The target is a helix-turn-helix transcriptional regulator from Lactobacillus taiwanensis.

Target sequence: MSYVEYGKTKDKKEQKQVNVRKAYIINRLPYITQYVNNHYQEELNLALIANKCNISKEYLARFFKKEMELTVETYLNNVRVEHAYQELKKQKKNLTQVAIDNGFSSIRTMNRAFEKL

Starting binder: MRVRRIIRRLRREFGLSRKQVRVLRRLHREWGLSDSNLRYFAQNIGEYKPDEKIPLQDFGIQARILGIRPRRPFRRILR

Modelled complex:
């Protein structure tokens, strides 16, 4: 599983507030996940993503953890692992290349991400 | 016997040093590599410099993804 779509079975209390806060805030989760999904190969950190979303790093961490039940870092690593897995199955690239192409700093970092799943 | 010929061919194909060939033989001994897996790991091993220490844990996740089951635990696969 790569990510959870926002809004499918969401909290009815949150839906009750949607008409009052139908602004930028309610759509933030899909924006965050899409940004990670499209930029996973690049150097990403919480501060950079928070800046793109015009929120503090602390708010992003709490918001994302509440909505996804996992950290942004864990979500990023899951996306990277999924893509790396597909490349590893193809056996077209050496291990260093797979790691670098998918945003890992090293083979060791990639392997640690695989072990957490 | 057949595996020795394959490894000898792969050594020539990828220009493996003697140290690198020892690592490939060790991986085969521990994991029972198919011919295609022997080739793939020979290629990966060849990306290291001839005298560079080759951390065998670098290959563990790839082996698992390929469905390669170790013949015995990795306690002594070294380093």
């Amino acid at each position: 599983m790569s990510y959870v779509e926002y809004g499918k079975t969401k909290d009815k209390k949150e839906q009750k507030q949607v008409n009052v806060r139908k602004a930028y805030i309610i759509n933030r989760l899909p924006y965050i996940t899409q940004y990670v999904n499209n930029h996973y190969q690049e150097e990403l950190n919480l501060a950079l993503i928070a800046n793109k979303c015009n929120i503090s790093k602390e708010y992003l961490a709490r918001f994302f953890k509440k909505e996804m039940e996992l950290t942004v870092e864990t979500y990023l690593n899951n996306v990277r692992v999924e893509h790396a897995y597909q490349e590893l199955k193809k056996q077209k690239k050496n291990l260093t290349q797979v790691a670098i192409d998918n945003g890992f700093s090293s083979i060791r970092t990639m392997n640690r991400a695989f072990e957490k799943l | 016997m057949r595996v020795r010929r394959i490894i000898r061919r792969l050594r020539r194909e990828f220009g493996l040093s003697r140290k690198q060939v020892r690592v490939l033989r060790r991986l085969h001994r521990e994991w029972g590599l198919s011919d295609s897996n022997l080739r793939y790991f020979a290629q990966n091993i060849g990306e290291y410099k001839p005298d560079e220490k080759i951390p065998l844990q670098d290959f563990g996740i790839q082996a698992r993804i390929l469905g390669i089951r170790p013949r015995r635990p990795f306690r002594r696969i070294l380093r």

All structures and binding outcomes described here were predicted by computation, and none was measured.

Round 1 applied p.Phe59Glu/p.Gln62Leu to the binder's fourth helix. Phe59 had rested against target Leu95, while Gln62 had touched target Leu88 and Leu95 and hydrogen-bonded to the Leu88 backbone. Predicted affinity fell, so the starting binder remained the working design. The variant could not be placed reliably on the target, and this round alone could not separate the two edits.

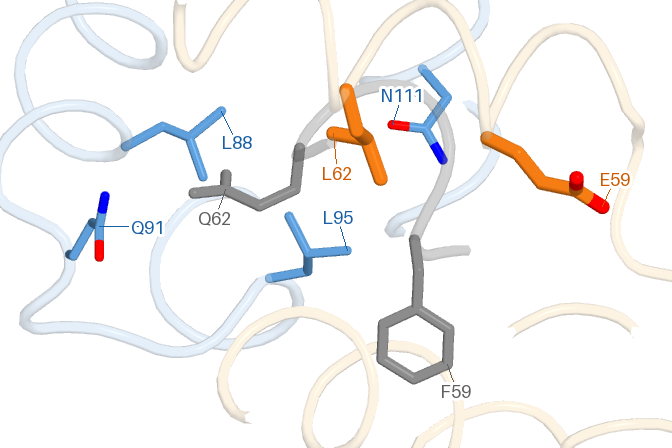
The p.Phe59Glu/p.Gln62Leu edits, with old side chains in gray, new ones in orange, and target Leu88, Gln91, Leu95 and Asn111 in blue. In every panel, a dashed line is a polar contact in that particular model; only those that persist from model to model count as bonds in the text.

Round 2 made p.Gln62Leu alone, again replacing the side chain that bonded to the backbone of target Leu88. Predicted binding was improved, and this became the working design. Leu62 lay against target Leu95, probably a more suitable neighbor for a hydrocarbon than for an amide. Binder Tyr40 gained contact with target Lys93, and binder Gln43 and Asp58 formed hydrogen bonds to the target's Lys92 backbone and Asn111, respectively. Binder Phe59, Ile61 and Leu66 lost their respective packing against target Leu95, Phe114 and Gln91. The comparison also traced the previous loss to p.Phe59Glu, perhaps because it brought a charge near a hydrophobic surface.

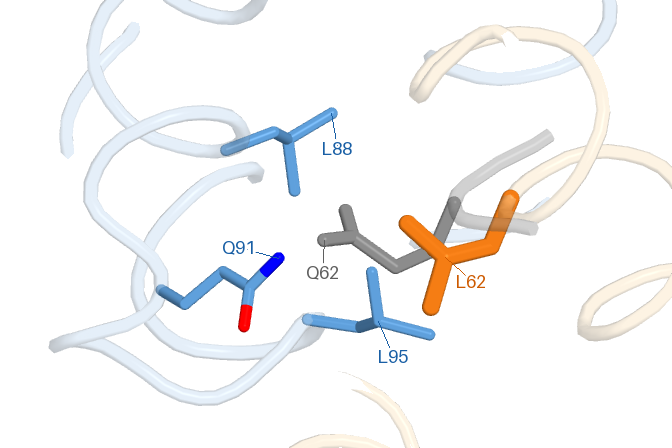
The p.Gln62Leu edit with target Leu88, Gln91 and Leu95.

In round 3, p.Ile61Asn replaced an isoleucine that leaned on target Asn111. The edit was predicted to impair binding and was dropped. No dependable bound structure emerged, but the more polar asparagine may have been a poor substitute for isoleucine's packing surface.

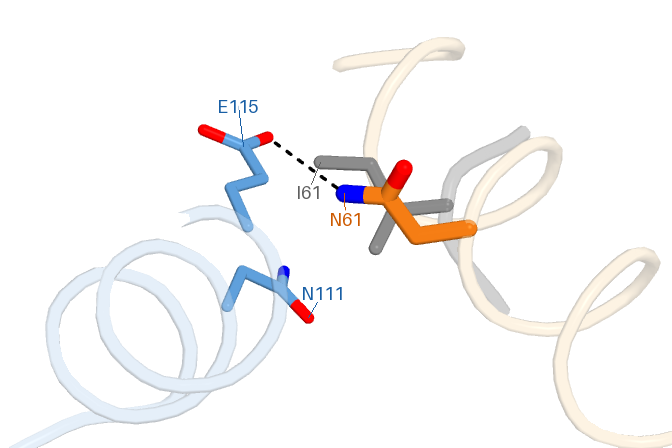
The p.Ile61Asn edit with target Asn111 and Glu115.

Round 4 tried p.Leu66Ala, shortening a side chain that only grazed target Leu88, Lys89 and Gln91. Predicted affinity fell sharply, and Leu66 stayed. The variant's placement was uncertain, and such light contacts did not explain so large a loss.

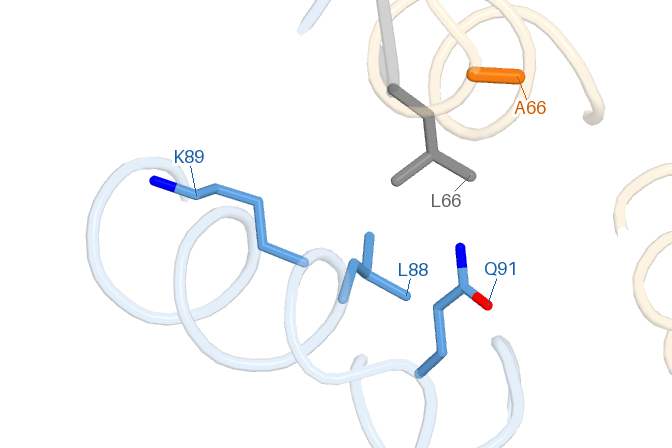
The p.Leu66Ala edit with target Leu88, Lys89 and Gln91.

Round 5 moved to the binder's third helix with p.Asn44Trp. Asn44 had nestled against target Asn94 and Leu95, where a loop meets a helix, and hydrogen-bonded to the Leu95 backbone. Predicted binding was greatly reduced, and the edit was discarded. There was no trustworthy complex to inspect, though tryptophan probably could not reproduce the small amide's backbone bond.

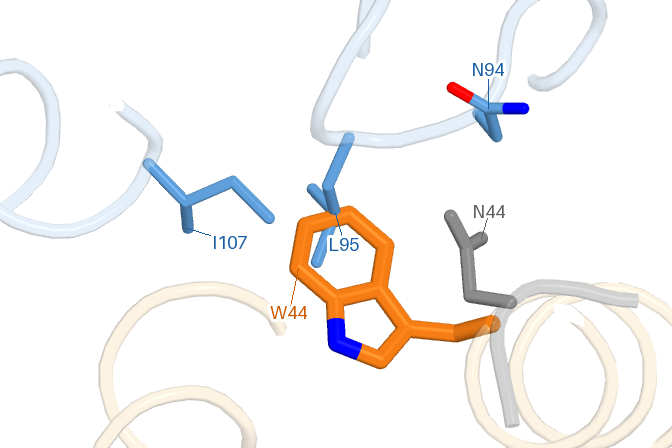
The p.Asn44Trp variant laid onto the earlier design's pose, with target Asn94, Leu95 and Ile107.

The edit in round 6 was p.Asp58Tyr, at a fourth-helix residue that touched target Ile107 and hydrogen-bonded to target Asn111. It was predicted to impair binding severely and was not kept. The binding mode was unresolved; a bulky ring in place of a short carboxylate plausibly disrupted that hydrogen bond.

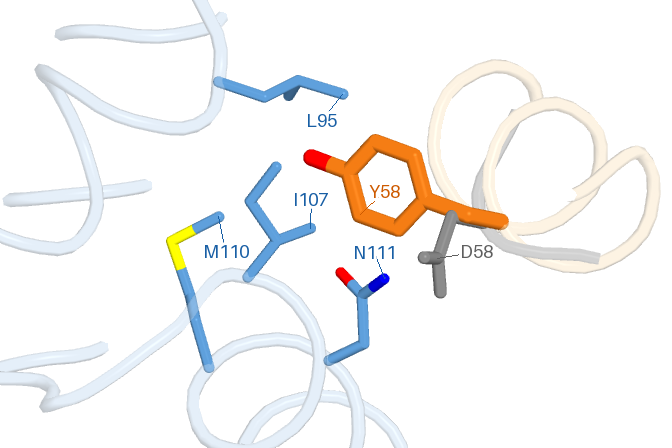
The p.Asp58Tyr variant superimposed on the earlier design's pose, with target Leu95, Ile107, Met110 and Asn111.

Round 7 introduced p.Leu62Val, trimming the side chain that met target Leu95. Predicted binding was essentially unchanged, and the working design kept leucine. Valine still reached Leu95, suggesting that a smaller aliphatic group sufficed. Binder Tyr40 and Phe59 also picked up that residue, and the binder's Asp58 backbone bonded to target Asn111. Perhaps offsetting these gains, binder Tyr40, Gln43 and Glu47 lost their respective contacts with target Lys93, Lys92 and Asn94.

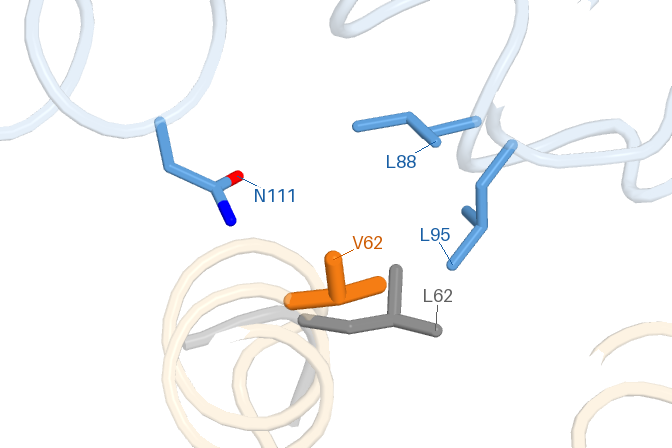
The p.Leu62Val edit with target Leu88, Leu95 and Asn111.

In round 8, p.Tyr40Thr replaced a third-helix tyrosine that lay along target loop residues Gln91 and Lys93 and hydrogen-bonded to the Lys93 backbone. Predicted affinity fell steeply, so Tyr40 was retained. The variant found no well-defined position, and threonine was probably too short to supply either the ring's packing or its hydrogen bond.

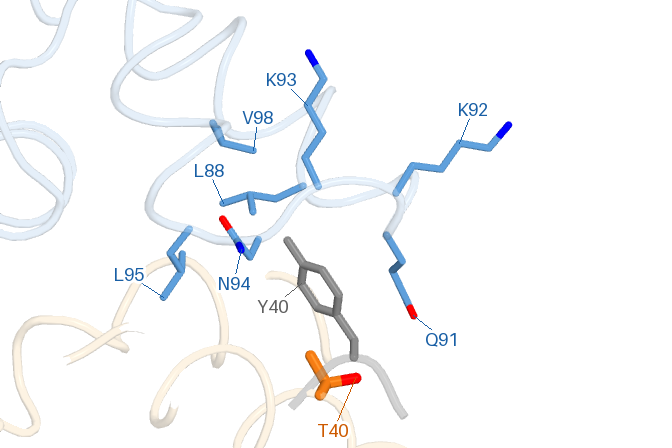
The p.Tyr40Thr edit with target Leu88, Gln91 through Leu95, and Val98.

Round 9 tested p.Leu62Phe, putting an aromatic ring where leucine touched target Leu95. Predicted binding was reduced, and the working design stood. New contacts could not be assigned with confidence. Given how leucine and valine had fared, the site seemed to prefer a compact aliphatic group to a larger, rigid ring.

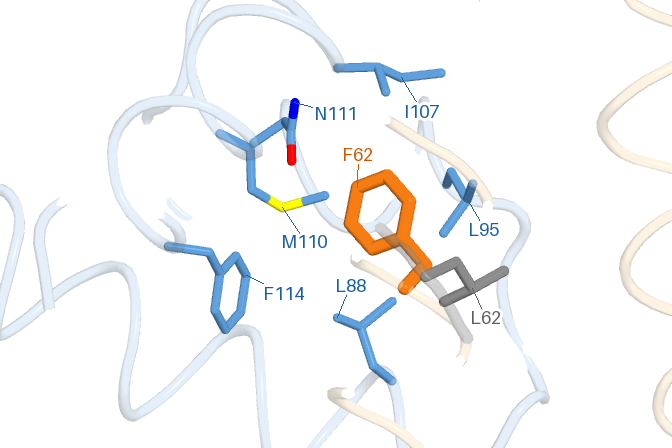
The p.Leu62Phe edit with target Leu88, Leu95, Ile107, Met110, Asn111 and Phe114.

With p.Asn44Gln, round 10 added one methylene to the side chain that contacted target Asn94 and bonded to the target's Leu95 backbone. A large fall in predicted affinity followed, and the edit was set aside. Although the complex was too uncertain to read, the result suggested that an amide helped here only at asparagine's reach.

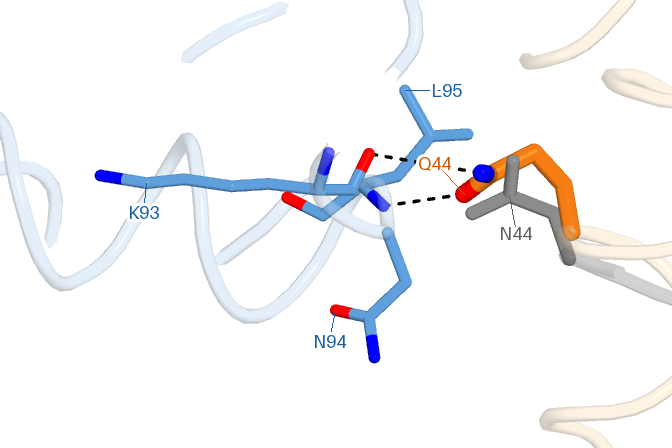
The p.Asn44Gln edit with target Lys93, Asn94 and Leu95.

Round 11 made p.Asp58His, exchanging the aspartate that sat against target Ile107 and bonded to target Asn111. Predicted affinity fell, though less than with tyrosine, and Asp58 stayed. No reliable arrangement was obtained. Histidine can form hydrogen bonds, but presumably matched neither the shape nor the charge of the carboxylate.

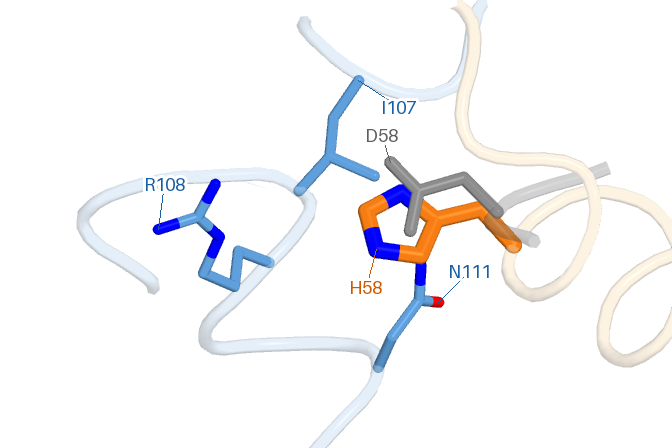
The p.Asp58His edit with target Ile107, Arg108 and Asn111.

Round 12 combined p.Ser36Gln/p.Leu62Met. Ser36, on the binder's third helix, had only brushed target Gln91, while Leu62 had contacted target Leu95. The pair was predicted to impair binding and was not carried forward. Yet Gln36 packed against and hydrogen-bonded to target Gln91, and Met62 reached both target Leu88 and Leu95. These added contacts did not explain the loss. Ordering two flexible side chains may have carried a cost, but neither edit was isolated.

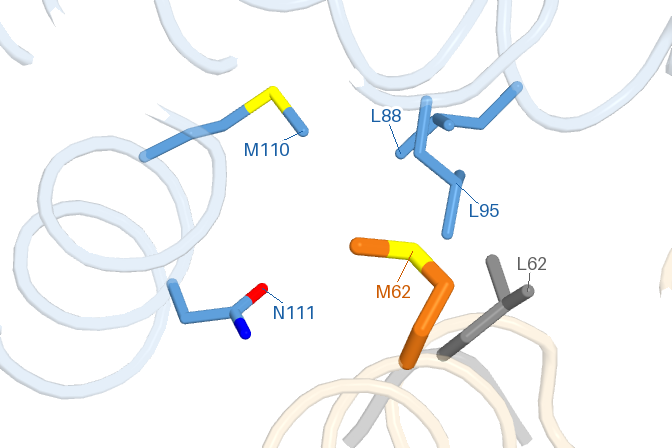
The p.Leu62Met edit with target Leu88, Leu95, Met110 and Asn111.

In round 13, p.Asn44Ile put a hydrocarbon in place of the amide that met target Asn94 and Leu95. Predicted binding was much reduced, leaving the working design as it was. The variant had no convincing placement, and an isoleucine side chain cannot bond to the target backbone. Together with tryptophan and glutamine, it pointed to a need for both asparagine's size and its polarity.

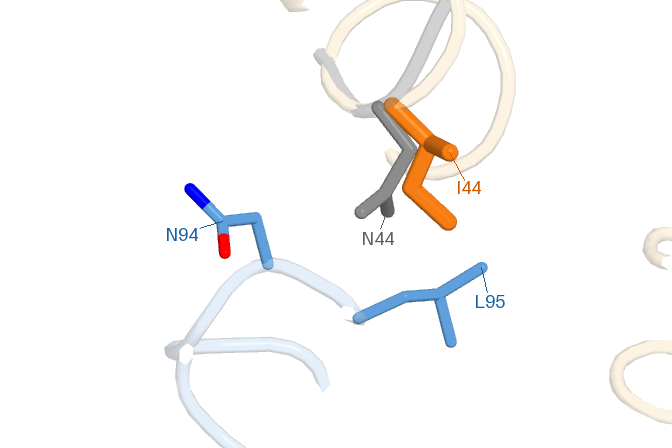
The p.Asn44Ile variant overlaid on the earlier design's pose, with target Asn94 and Leu95.

Round 14 brought p.Gly60Tyr to a fourth-helix position with no consistent target contact. Predicted affinity rose markedly, and the variant became the working design. Tyr60 made no lasting contact either, and the only gain was a hydrogen bond from binder Glu47 to target Asn94. That hardly accounted for the size of the effect. Replacing a flexible glycine may have steadied the helix carrying binder Asp58, Ile61 and Leu62.

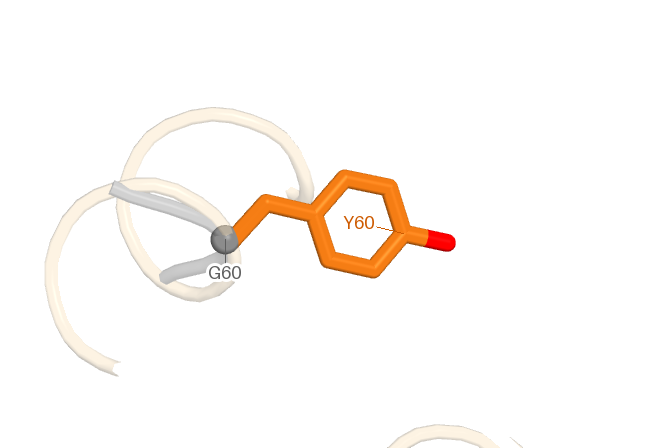
The p.Gly60Tyr edit, with no target residue near enough to be drawn.

Round 15 paired p.Gln43His/p.Asp58Leu. Gln43, on the binder's third helix, had bonded to the backbone of target Lys92, and Asp58 had engaged target Ile107 and Asn111. Together the edits were predicted to impair binding strongly, and both were dropped. No credible complex emerged. Lost hydrogen bonds were a likely cause, in keeping with the other Asp58 replacements, but each edit's share was unknown.

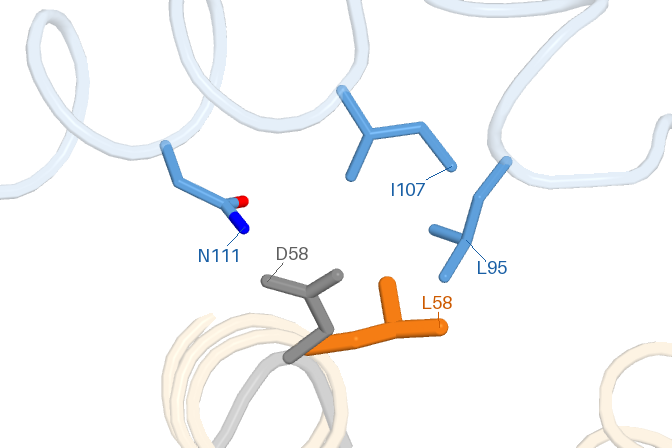
The p.Asp58Leu edit, with the variant laid onto the earlier design's pose beside target Leu95, Ile107 and Asn111.

Round 16 applied p.Ser36Asp/p.Ile77Arg. Ser36 had lightly touched target Gln91, and Ile77, on the binder's fifth helix, had no persistent target contact. Predicted binding was improved, and both edits entered the working design. Asp36 still only skimmed Gln91, and Arg77 found no regular partner on the target. Binder Tyr40 gained contact with target Lys92, while binder Glu47 lost its hydrogen bond to target Asn94. The contacts offered no clear explanation; an indirect effect on the binder's fold or surface charge was possible, with neither edit individually credited.

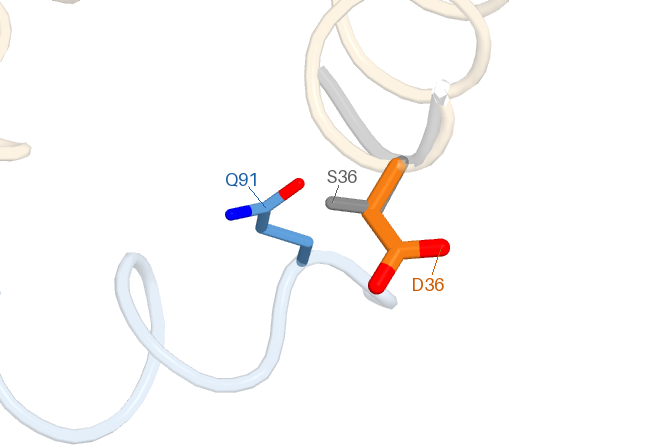
The p.Ser36Asp edit with target Gln91.

The best design overall carried p.Ser36Asp/p.Gly60Tyr/p.Gln62Leu/p.Ile77Arg. Its interface was confidently modelled, and its predicted binding was greatly improved over the start.

Final binder: MRVRRIIRRLRREFGLSRKQVRVLRRLHREWGLSDDNLRYFAQNIGEYKPDEKIPLQDFYILARILGIRPRRPFRRRLR

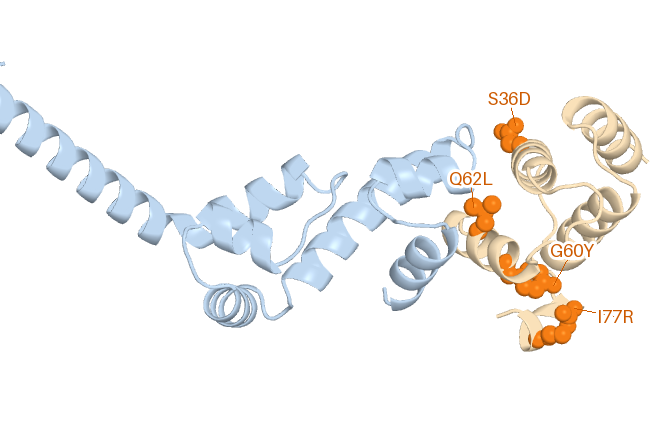
The whole final complex, with the target in pale blue, the binder in pale orange and the side chains that differ from the start as orange spheres.

The predictions favored a binder whose third helix held the target's Gln91 to Leu95 stretch through hydrogen bonds to its backbone. That meant a long-reaching tyrosine at binder position 40 and, most specifically, asparagine at 44. Binder Gln43 added another such bond and Glu47 rested on target Asn94, although neither was tested alone.

On the binder's fourth helix, the predictions favored aspartate at 58, bonding to target Asn111; isoleucine at 61, against target Asn111 and Glu115; and leucine or valine at 62, against target Leu95. Binder Ile65, never edited, covered target Tyr85, Leu88 and Phe114. Binder positions with little direct contact mattered too: tyrosine was preferred to glycine at 60, leucine to alanine at 66, and Asp36 with Arg77 to the original pair.

The changes to avoid, by these predictions, were larger or nonpolar residues at binder position 44, a short side chain at 40, rings at 58 or 62, glutamate at 59 and asparagine at 61. Extra contacts alone did not ensure higher predicted affinity.